# Learning what a RelE/ParE family toxin favors in a binder

The target is a type II toxin-antitoxin system RelE/ParE family toxin from Cyanobacteriota; the sequence may be one domain of it.

Target sequence: MNYELEIKAEALADLEGLTQVVRDRIATKINWLAENFEYITPQPLTGNLTFLYKLRVGDYRVLYSFSTEKKIITVHQIGHRRDIYRA

Starting binder, a 91-residue minibinder: MSEEERFYRRLRRLVEEFGRAKERKDEEAMRRLAREVRRLFEEARGNPAKARAIFRVMQEFFNSPVDPFDIMEFAGYGPASEFAELLRAYQ

Structure prediction before any mutation:
């Protein structure tokens, strides 16, 4: 069962700042996450944000939340692991 | 042992070995392993059992530091979207 994707403006801006190769890589894994979310164990962000989750894409991280009721995944931020929250 | 299970074990082992090679920064091993992984993707073309095995490895390694798409990109064999599309075509 596929989840819908919502990508926040901040995350869209983050993507535009990356090379085309990196954008394609990240977008593909985000889509895979949404298509297969029922089979994936969400990985919570370490620290104080218990409602945010991380998706690893090489050296990059995608911060997202989700609603099982609405079947929506919301992407909040995308960045290199050194630059993202708790780097 | 089924064709799917045999193929799954082959790919899973290669992904694990690539992860270890990356940890030790052994680029020659990484390139050799990436060529083997690419070969397995090509073997799965038009083969549903092998494609399902790749899908299982993708799901298993989704949260790991390295998954099959990362390996394919390391070797420069194409954008990740190309390989995702390939898997969908054989499901």
């Amino acid at each position: 069962m596929n989840y819908e994707l919502e990508i926040k403006a901040e995350a869209l801006a983050d993507l535009e700042g990356l090379t085309q190769v990196v954008r394609d890589r990240i977008a593909t894994k985000i889509n895979w996450l949404a298509e297969n979310f029922e089979y994936i164990t969400p990985q919570p962000l370490t620290g104080n944000l218990t409602f945010l989750y991380k998706l690893r894409v090489g050296d990059y991280r995608v911060l997202y939340s989700f609603s099982t009721e609405k079947k929506i995944i919301t992407v909040h931020q995308i960045g290199h692991r050194r630059d993202i929250y708790r780097a | 042992m089924s064709e799917e299970e045999r193929f799954y074990r082959r790919l899973r082992r290669l992904v694990e070995e690539f992860g270890r090679a990356k940890e030790r920064k052994d680029e020659e091993a990484m390139r050799r392993l990436a060529r083997e992984v690419r070969r397995l993707f090509e073997e799965a073309r038009g083969n549903p059992a092998k494609a399902r095995a790749i899908f299982r490895v993708m799901q298993e390694f989704f949260n790991s530091p390295v998954d099959p798409f990362d390996i394919m990109e390391f070797a420069g064999y194409g954008p990740a979207s190309e390989f995702a599309e390939l898997l969908r075509a054989y499901q």

The structures and outcomes below are all computed by a structural model, not measured; they are likely, but nobody has verified them.

## 1. F69→L

Q: F69 sits in helix 4 of the binder. What happens when this aromatic residue becomes leucine, which is also greasy but has no ring?

A: With F69→L, the design is expected to be a much weaker binder, so the starting design remains the best design so far. F69 packs against the target's W32, a helix residue. The model can't place L69 with any confidence, so there are no new contacts to read. A likely reason is that leucine lacks the flat aromatic ring that phenylalanine offers to W32.

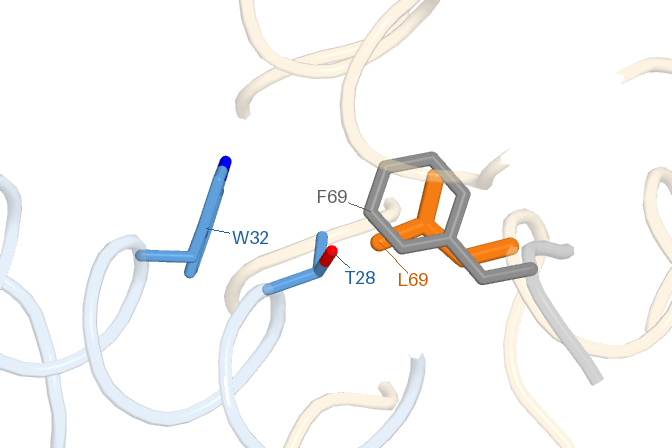
Close-up of F69→L, with the old side chain gray, the new one orange and the target's T28 and W32 blue. Dashes in these pictures mark polar contacts in a single prediction; the description keeps to bonds found in a majority of the models.

## 2. Q59→W/F69→L/S81→K

Q: Three changes now arrive together: Q59→W in helix 3, F69→L in helix 4 and S81→K in helix 5. How does the set fare against the starting design?

A: Q59→W/F69→L/S81→K comes out far behind in the prediction, and none of the three is kept. In the best design so far, Q59 only grazes the target's N36 and Y39, F69 packs on W32, and S81 hydrogen-bonds to D24 through its side chain and to D24 and T28 through its backbone. The variant has no trustworthy modelled placement. F69→L was already very costly alone, so it may account for much of the loss; the other two changes can't be judged from this trial.

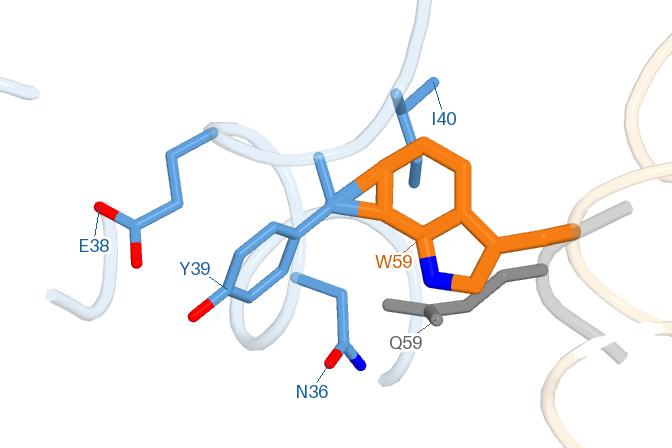
Close-up of Q59→W beside the target's N36, E38, Y39 and I40.

## 3. N63→R/D67→E/S81→F

Q: Here N63→R and D67→E fall in the loop between helices 3 and 4, while S81→F is in helix 5. D67→E keeps the negative charge, and the other two alter size and character. What does the model make of them together?

A: For N63→R/D67→E/S81→F, computed binding goes down sharply, and the best design so far is unchanged. The original N63 side chain hydrogen-bonds to the backbone of the target's T41 and packs on Q43. D67 forms a salt bridge with K29, and S81 hydrogen-bonds to D24 and T28. No reliable pose emerges for the variant. One possible reason is that phenylalanine has no hydroxyl to replace the one on S81, but the trial doesn't separate the three changes.

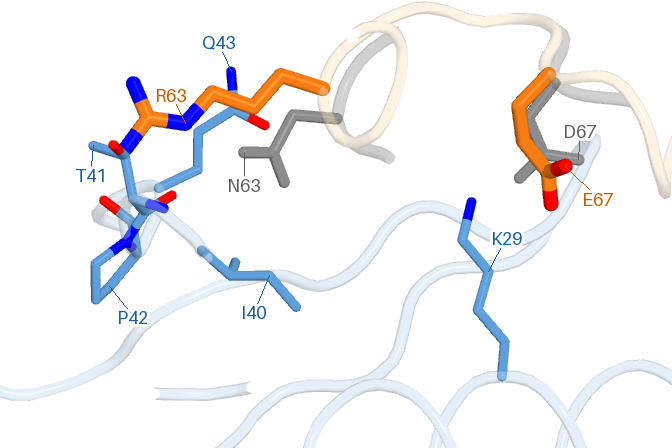
Close-up of N63→R and D67→E, the variant laid onto the earlier design's pose, with the target's K29, I40, T41, P42 and Q43.

## 4. S64→E

Q: S64 is in the same loop, next to N63. What does a larger, negatively charged side chain do there?

A: S64→E leaves the predicted binding about the same, and the change is not carried forward. Serine makes only slight contact with the target's R56, and so does glutamate. Opposite charges could attract here, but the model shows no salt bridge, which fits the flat result.

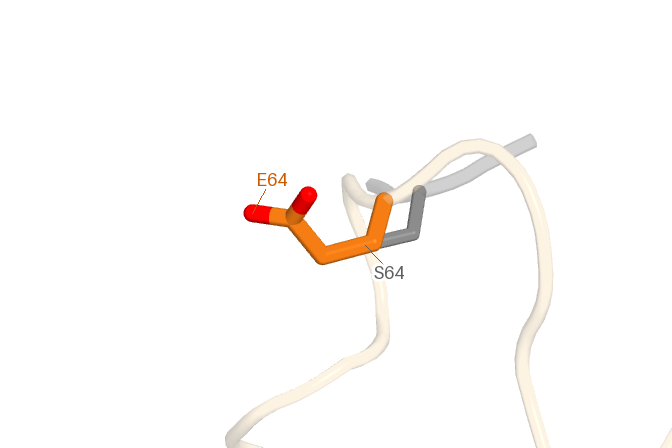
Close-up of S64→E, with no target residue close enough to be drawn.

## 5. A80→L

Q: A80 lies in helix 5, beside S81. Does a bulkier greasy side chain at this position alter the modelled binding?

A: A80→L makes next to no difference in the prediction, so the best design so far keeps its alanine. The backbone hydrogen bond from residue 80 to the target's D24 survives the change. Packing moves from T28 to R25. Elsewhere, Q59 begins to pack on W32 while L87 stops doing so. These small exchanges may roughly cancel.

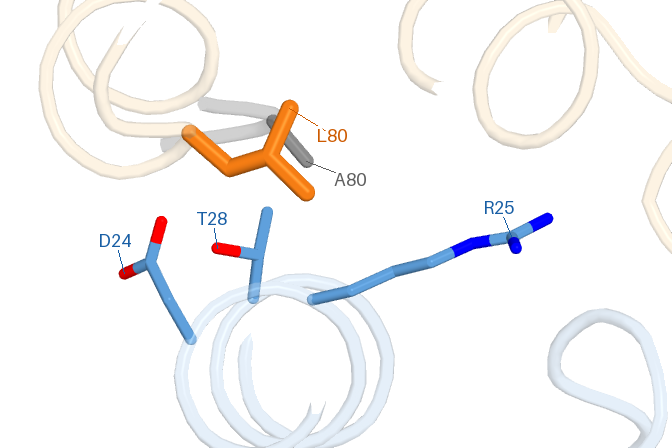
Close-up of A80→L beside the target's D24, R25 and T28.

## 6. S64→I

Q: Back at loop position 64, what if serine becomes isoleucine, which is greasy rather than polar?

A: S64→I is expected to be a much weaker binder, and serine stays. The contacts don't explain the size of this drop: S64 makes only slight contact with the target's R56, and the isoleucine variant has no dependable pose to compare. Since the polar glutamate was tolerated here, the loss of polarity may matter, though that is only an inference.

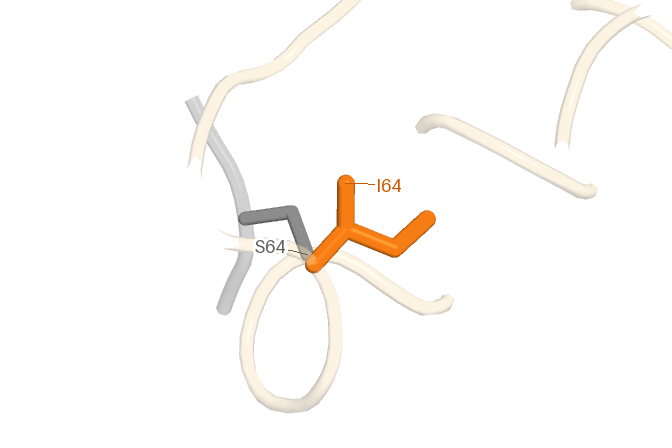
Close-up of S64→I, with no target residue close enough to be drawn.

## 7. M58→A

Q: M58 is in helix 3. How much depends on its long, greasy side chain when alanine takes its place?

A: With M58→A, the modelled interface deteriorates, plainly though not as drastically as with F69→L. The best design so far keeps M58, which packs on the target's W32. The model is unsure where the alanine variant sits. Alanine is probably too small to cover the tryptophan as methionine does.

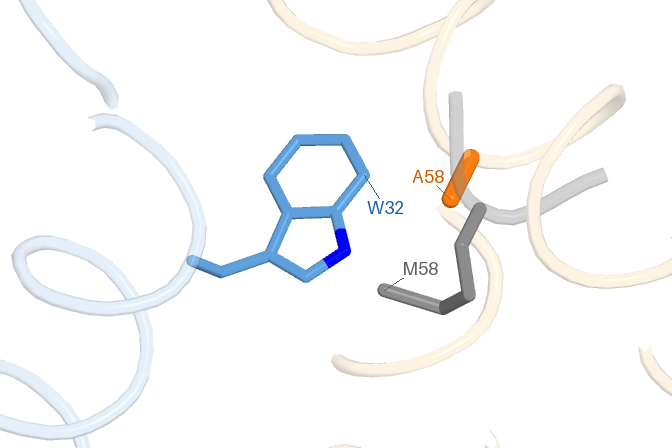
Close-up of M58→A beside the target's W32.

## 8. F69→Y

Q: Leucine removed the ring at position 69. What if the ring stays and gains a hydroxyl group, as in tyrosine?

A: F69→Y also falls far behind in the prediction, and F69 remains. Phenylalanine packs on the target's W32, whereas the tyrosine variant settles into no confident arrangement. Taken with the leucine result, this suggests that the site favors an aromatic ring without an added polar group.

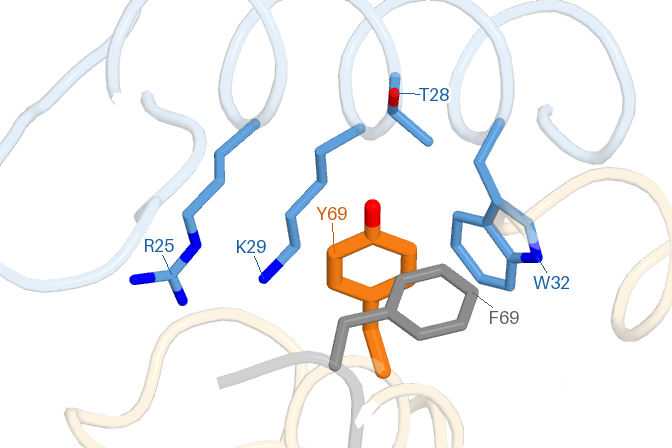
Close-up of F69→Y beside the target's R25, T28, K29 and W32.

## 9. F55→Y

Q: F55, in helix 3, can undergo the same exchange of phenylalanine for tyrosine. What is the effect there?

A: F55→Y comes out ahead in the prediction and is carried forward, so the best design so far now has Y55. F55 packs on the target's W32 and N36; Y55 keeps only the packing on W32. Meanwhile, the binder's Q59 gains a hydrogen bond to N36. That new bond is the one visible gain and may contribute to the improvement, since N36 is polar.

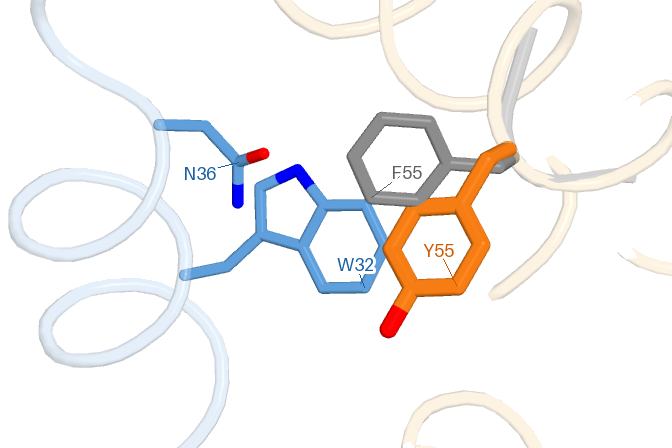
Close-up of F55→Y beside the target's W32 and N36.

## 10. A80→P

Q: Position 80 in helix 5 accepted leucine without much effect. What does proline do there?

A: A80→P makes the modelled interaction much weaker, and alanine is retained. A80 makes a backbone hydrogen bond to the target's D24 and packs on R25 and T28. With proline, the model loses confidence in the pose. Proline has no backbone N–H and fits poorly into many helices, which plausibly explains why it fails where leucine does not.

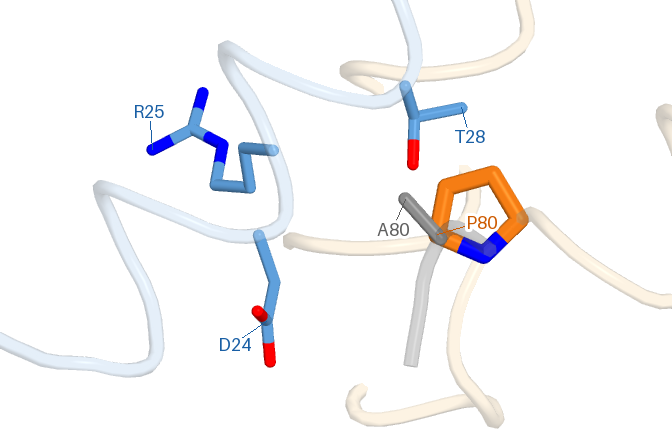
Close-up of A80→P beside the target's D24, R25 and T28.

## 11. F69→Y

Q: The best design so far now carries Y55. Does F69→Y in helix 4 behave differently in this new setting?

A: F69→Y again sends computed binding down by a large margin, and F69 stays. In this design F69 packs on the target's T28 as well as W32. The tyrosine version once more lacks a pose the model trusts. The added hydroxyl probably suits these surroundings poorly, with or without Y55.

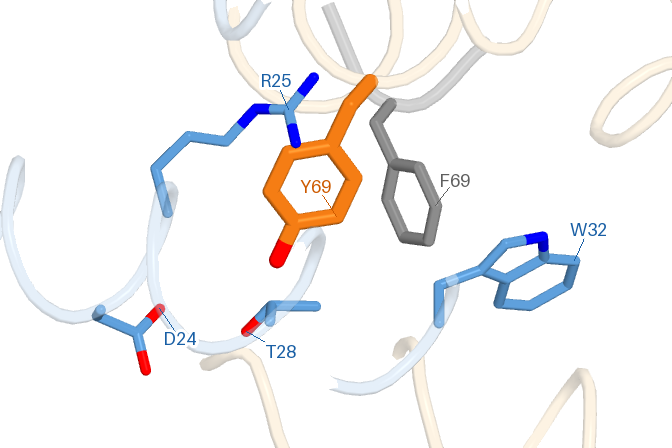
Close-up of F69→Y, the variant laid onto the earlier design's pose, with the target's D24, R25, T28 and W32.

## 12. F62→W/D67→H/S81→R

Q: F62→W and D67→H are both in the loop between helices 3 and 4, and S81→R is in helix 5. What comes of making all three at once?

A: F62→W/D67→H/S81→R is expected to be a far weaker binder, and none of its changes is kept. F62 packs on the target's K29, W32, L33, I40 and L55 and makes a backbone hydrogen bond to K29. D67 forms a salt bridge with K29, and S81 hydrogen-bonds to D24 and T28. No convincing pose is found for the variant. Histidine can't supply the negative charge that D67 offers K29, which may be part of the cost, but the three changes are not separated.

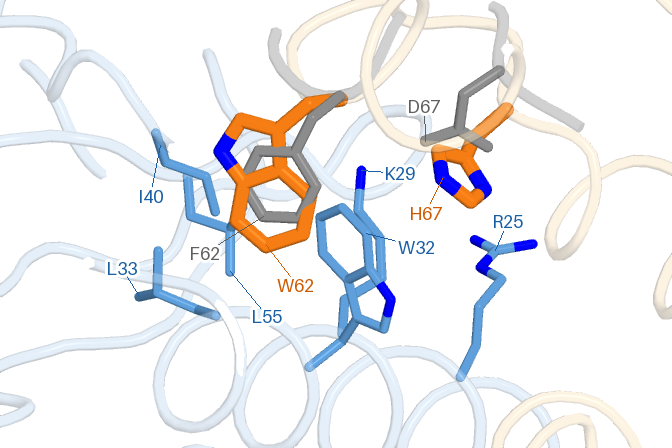
Close-up of F62→W and D67→H beside the target's R25, K29, W32, L33, I40 and L55.

## 13. F62→Y

Q: What if F62 changes alone, and to tyrosine, which keeps the same ring and adds a hydroxyl?

A: With F62→Y, the modelled interface improves greatly, and Y62 joins Y55 in the best design so far. Y62 keeps the backbone hydrogen bond to the target's K29 and the packing on W32, I40 and L55, though not on K29 or L33. Its side chain adds a hydrogen bond to the backbone of T41.

Its neighbors shift too. N63 gives up its hydrogen bond to the T41 backbone and its packing on Q43, but its side chain now bonds to the backbone of K54 and its own backbone bonds to R56. Q59 gains packing on I40, and Y55 loses its packing on W32. The likeliest reason for the gain is that tyrosine combines greasy packing with a new polar contact.

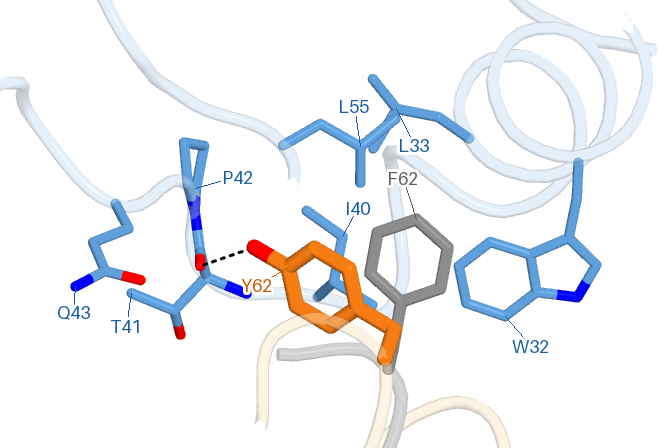
Close-up of F62→Y beside the target's W32, L33, I40, T41, P42, Q43 and L55.

## 14. Y90→F

Q: Y90 is near the end of helix 5, the last helix. Does removing its hydroxyl matter?

A: Y90→F barely moves the prediction, and the best design so far keeps Y90. Neither residue has a steady contact with the target, which fits the result. There are small shifts elsewhere: P65 begins to pack on R56, while Q59 loses its packing on W32 and its hydrogen bond to N36, and A80 loses its packing on D24.

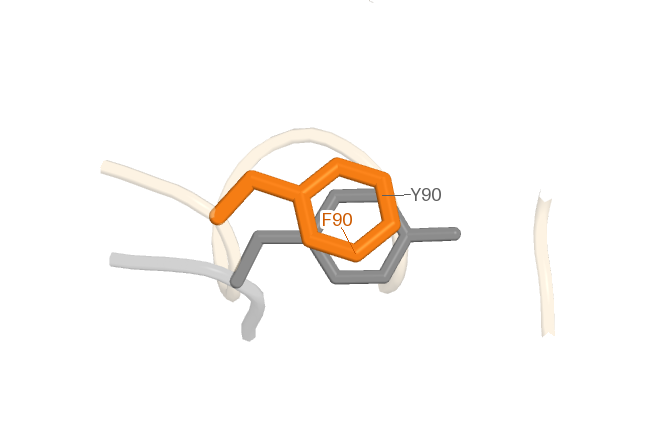
Close-up of Y90→F, with no target residue close enough to be drawn.

## 15. F69→Y/E73→D/R88→L

Q: F69→Y and E73→D are in helix 4, and R88→L is in helix 5. E73→D shortens an acidic side chain, while R88→L removes a positive charge. How does the trio do?

A: F69→Y/E73→D/R88→L comes out far behind, and all three original residues stay. F69 packs on the target's K29 and W32, E73 packs on R25 and forms a salt bridge with it, and R88 forms a salt bridge with E35. The variant has no confidently modelled pose. F69→Y was very costly alone in two earlier settings, so it may explain much of the drop. Leucine also can't form the salt bridge to E35, but the trial doesn't show what that costs.

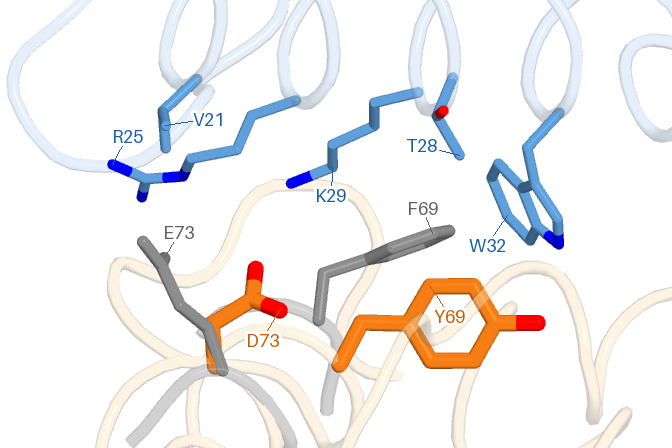
Close-up of F69→Y and E73→D, the variant laid onto the earlier design's pose, with the target's V21, R25, T28, K29 and W32.

## 16. Y55→F/Q59→I/D70→E

Q: Y55→F restores the starting residue in helix 3. Alongside it come Q59→I in the same helix and D70→E in helix 4. What is the combined effect?

A: Y55→F/Q59→I/D70→E is expected to be a stronger binder, and all three changes enter the best design so far. Y55 has no steady target contact, whereas F55 packs on the target's Y39. I59 keeps the packing of Q59 on W32, Y39 and I40 but gives up its hydrogen bond to N36. D70 has a salt bridge with R25 that E70 lacks, and A80 loses its packing on D24. More greasy contact in helix 3 may outweigh the lost polar ones, but the trial can't say which change helps.

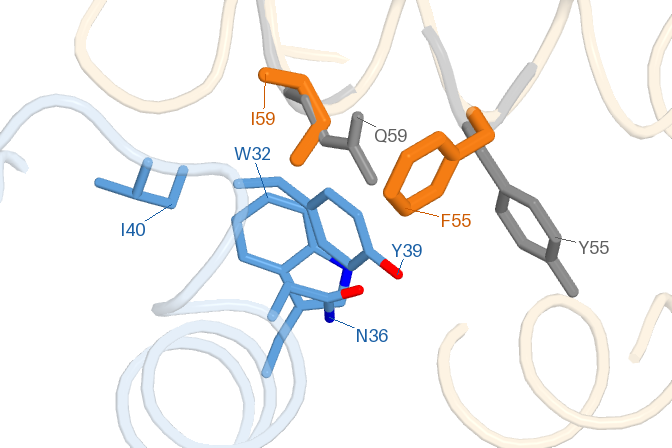
Close-up of Y55→F and Q59→I beside the target's W32, N36, Y39 and I40.

## 17. S81→T

Q: Threonine keeps serine's hydroxyl and adds a methyl group. Is S81→T in helix 5 a neutral swap?

A: No: S81→T makes the modelled interaction weaker, and S81 is kept. Serine hydrogen-bonds to the target's D24 through its side chain and to D24 and T28 through its backbone. T81 has none of these bonds and only brushes T28, and the neighboring A80 loses its backbone hydrogen bond to D24. The extra methyl group is probably too bulky for this close contact.

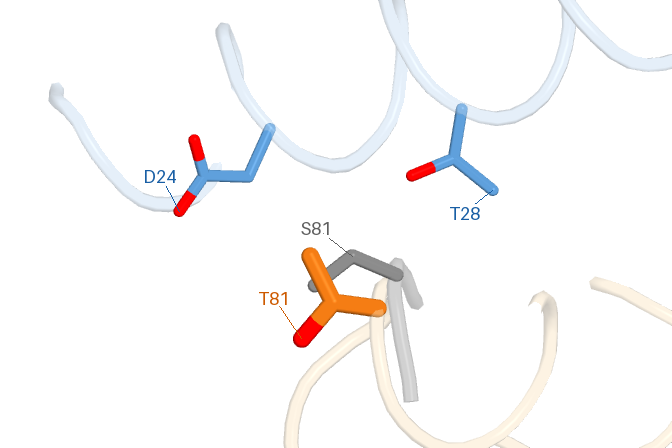
Close-up of S81→T beside the target's D24 and T28.

## The best design overall

The design from trial 16 finishes as the best of all, and it is predicted to bind far more strongly than the starting design. It differs from the start by Q59→I, F62→Y and D70→E, since position 55 is back to phenylalanine.

Final binder: MSEEERFYRRLRRLVEEFGRAKERKDEEAMRRLAREVRRLFEEARGNPAKARAIFRVMIEFYNSPVDPFEIMEFAGYGPASEFAELLRAYQ

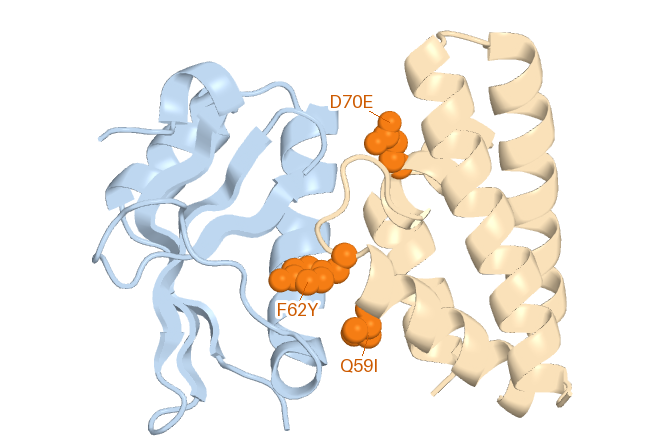
The whole final complex, with the target pale blue, the binder pale orange and the side chains that differ from the start shown as orange spheres.

## What this target wants from a binder

Q: Which binder positions carry the interface, and what does each one need?

A: The predictions favor a greasy, partly aromatic surface around the target's W32, edged with well-placed polar contacts. Position 69 calls for phenylalanine: leucine and tyrosine both failed badly alone. Position 58 favors a long greasy side chain such as methionine over alanine. At 62, tyrosine is much better than phenylalanine, plausibly because it packs on W32, I40 and L55 while also reaching the T41 backbone.

In helix 5, position 81 favors serine, small and able to hydrogen-bond to D24; even threonine costs binding in the model. Its neighbor at 80 accepts alanine or leucine, but proline is best avoided. Loop position 64 tolerates serine or glutamate, not isoleucine, for reasons the contacts leave unclear.

Q: Where should the lessons be held loosely?

A: The charge pairs of D67 with K29, E73 with R25 and R88 with E35 persist in the best design and look worth keeping, but changes there were tried only in groups. The same caution applies to isoleucine at 59 and glutamate at 70, which arrived together in a winning set. Position 55 gives a mixed message: tyrosine helped alone, yet phenylalanine returned as part of a later gain. Position 90 seems to matter little.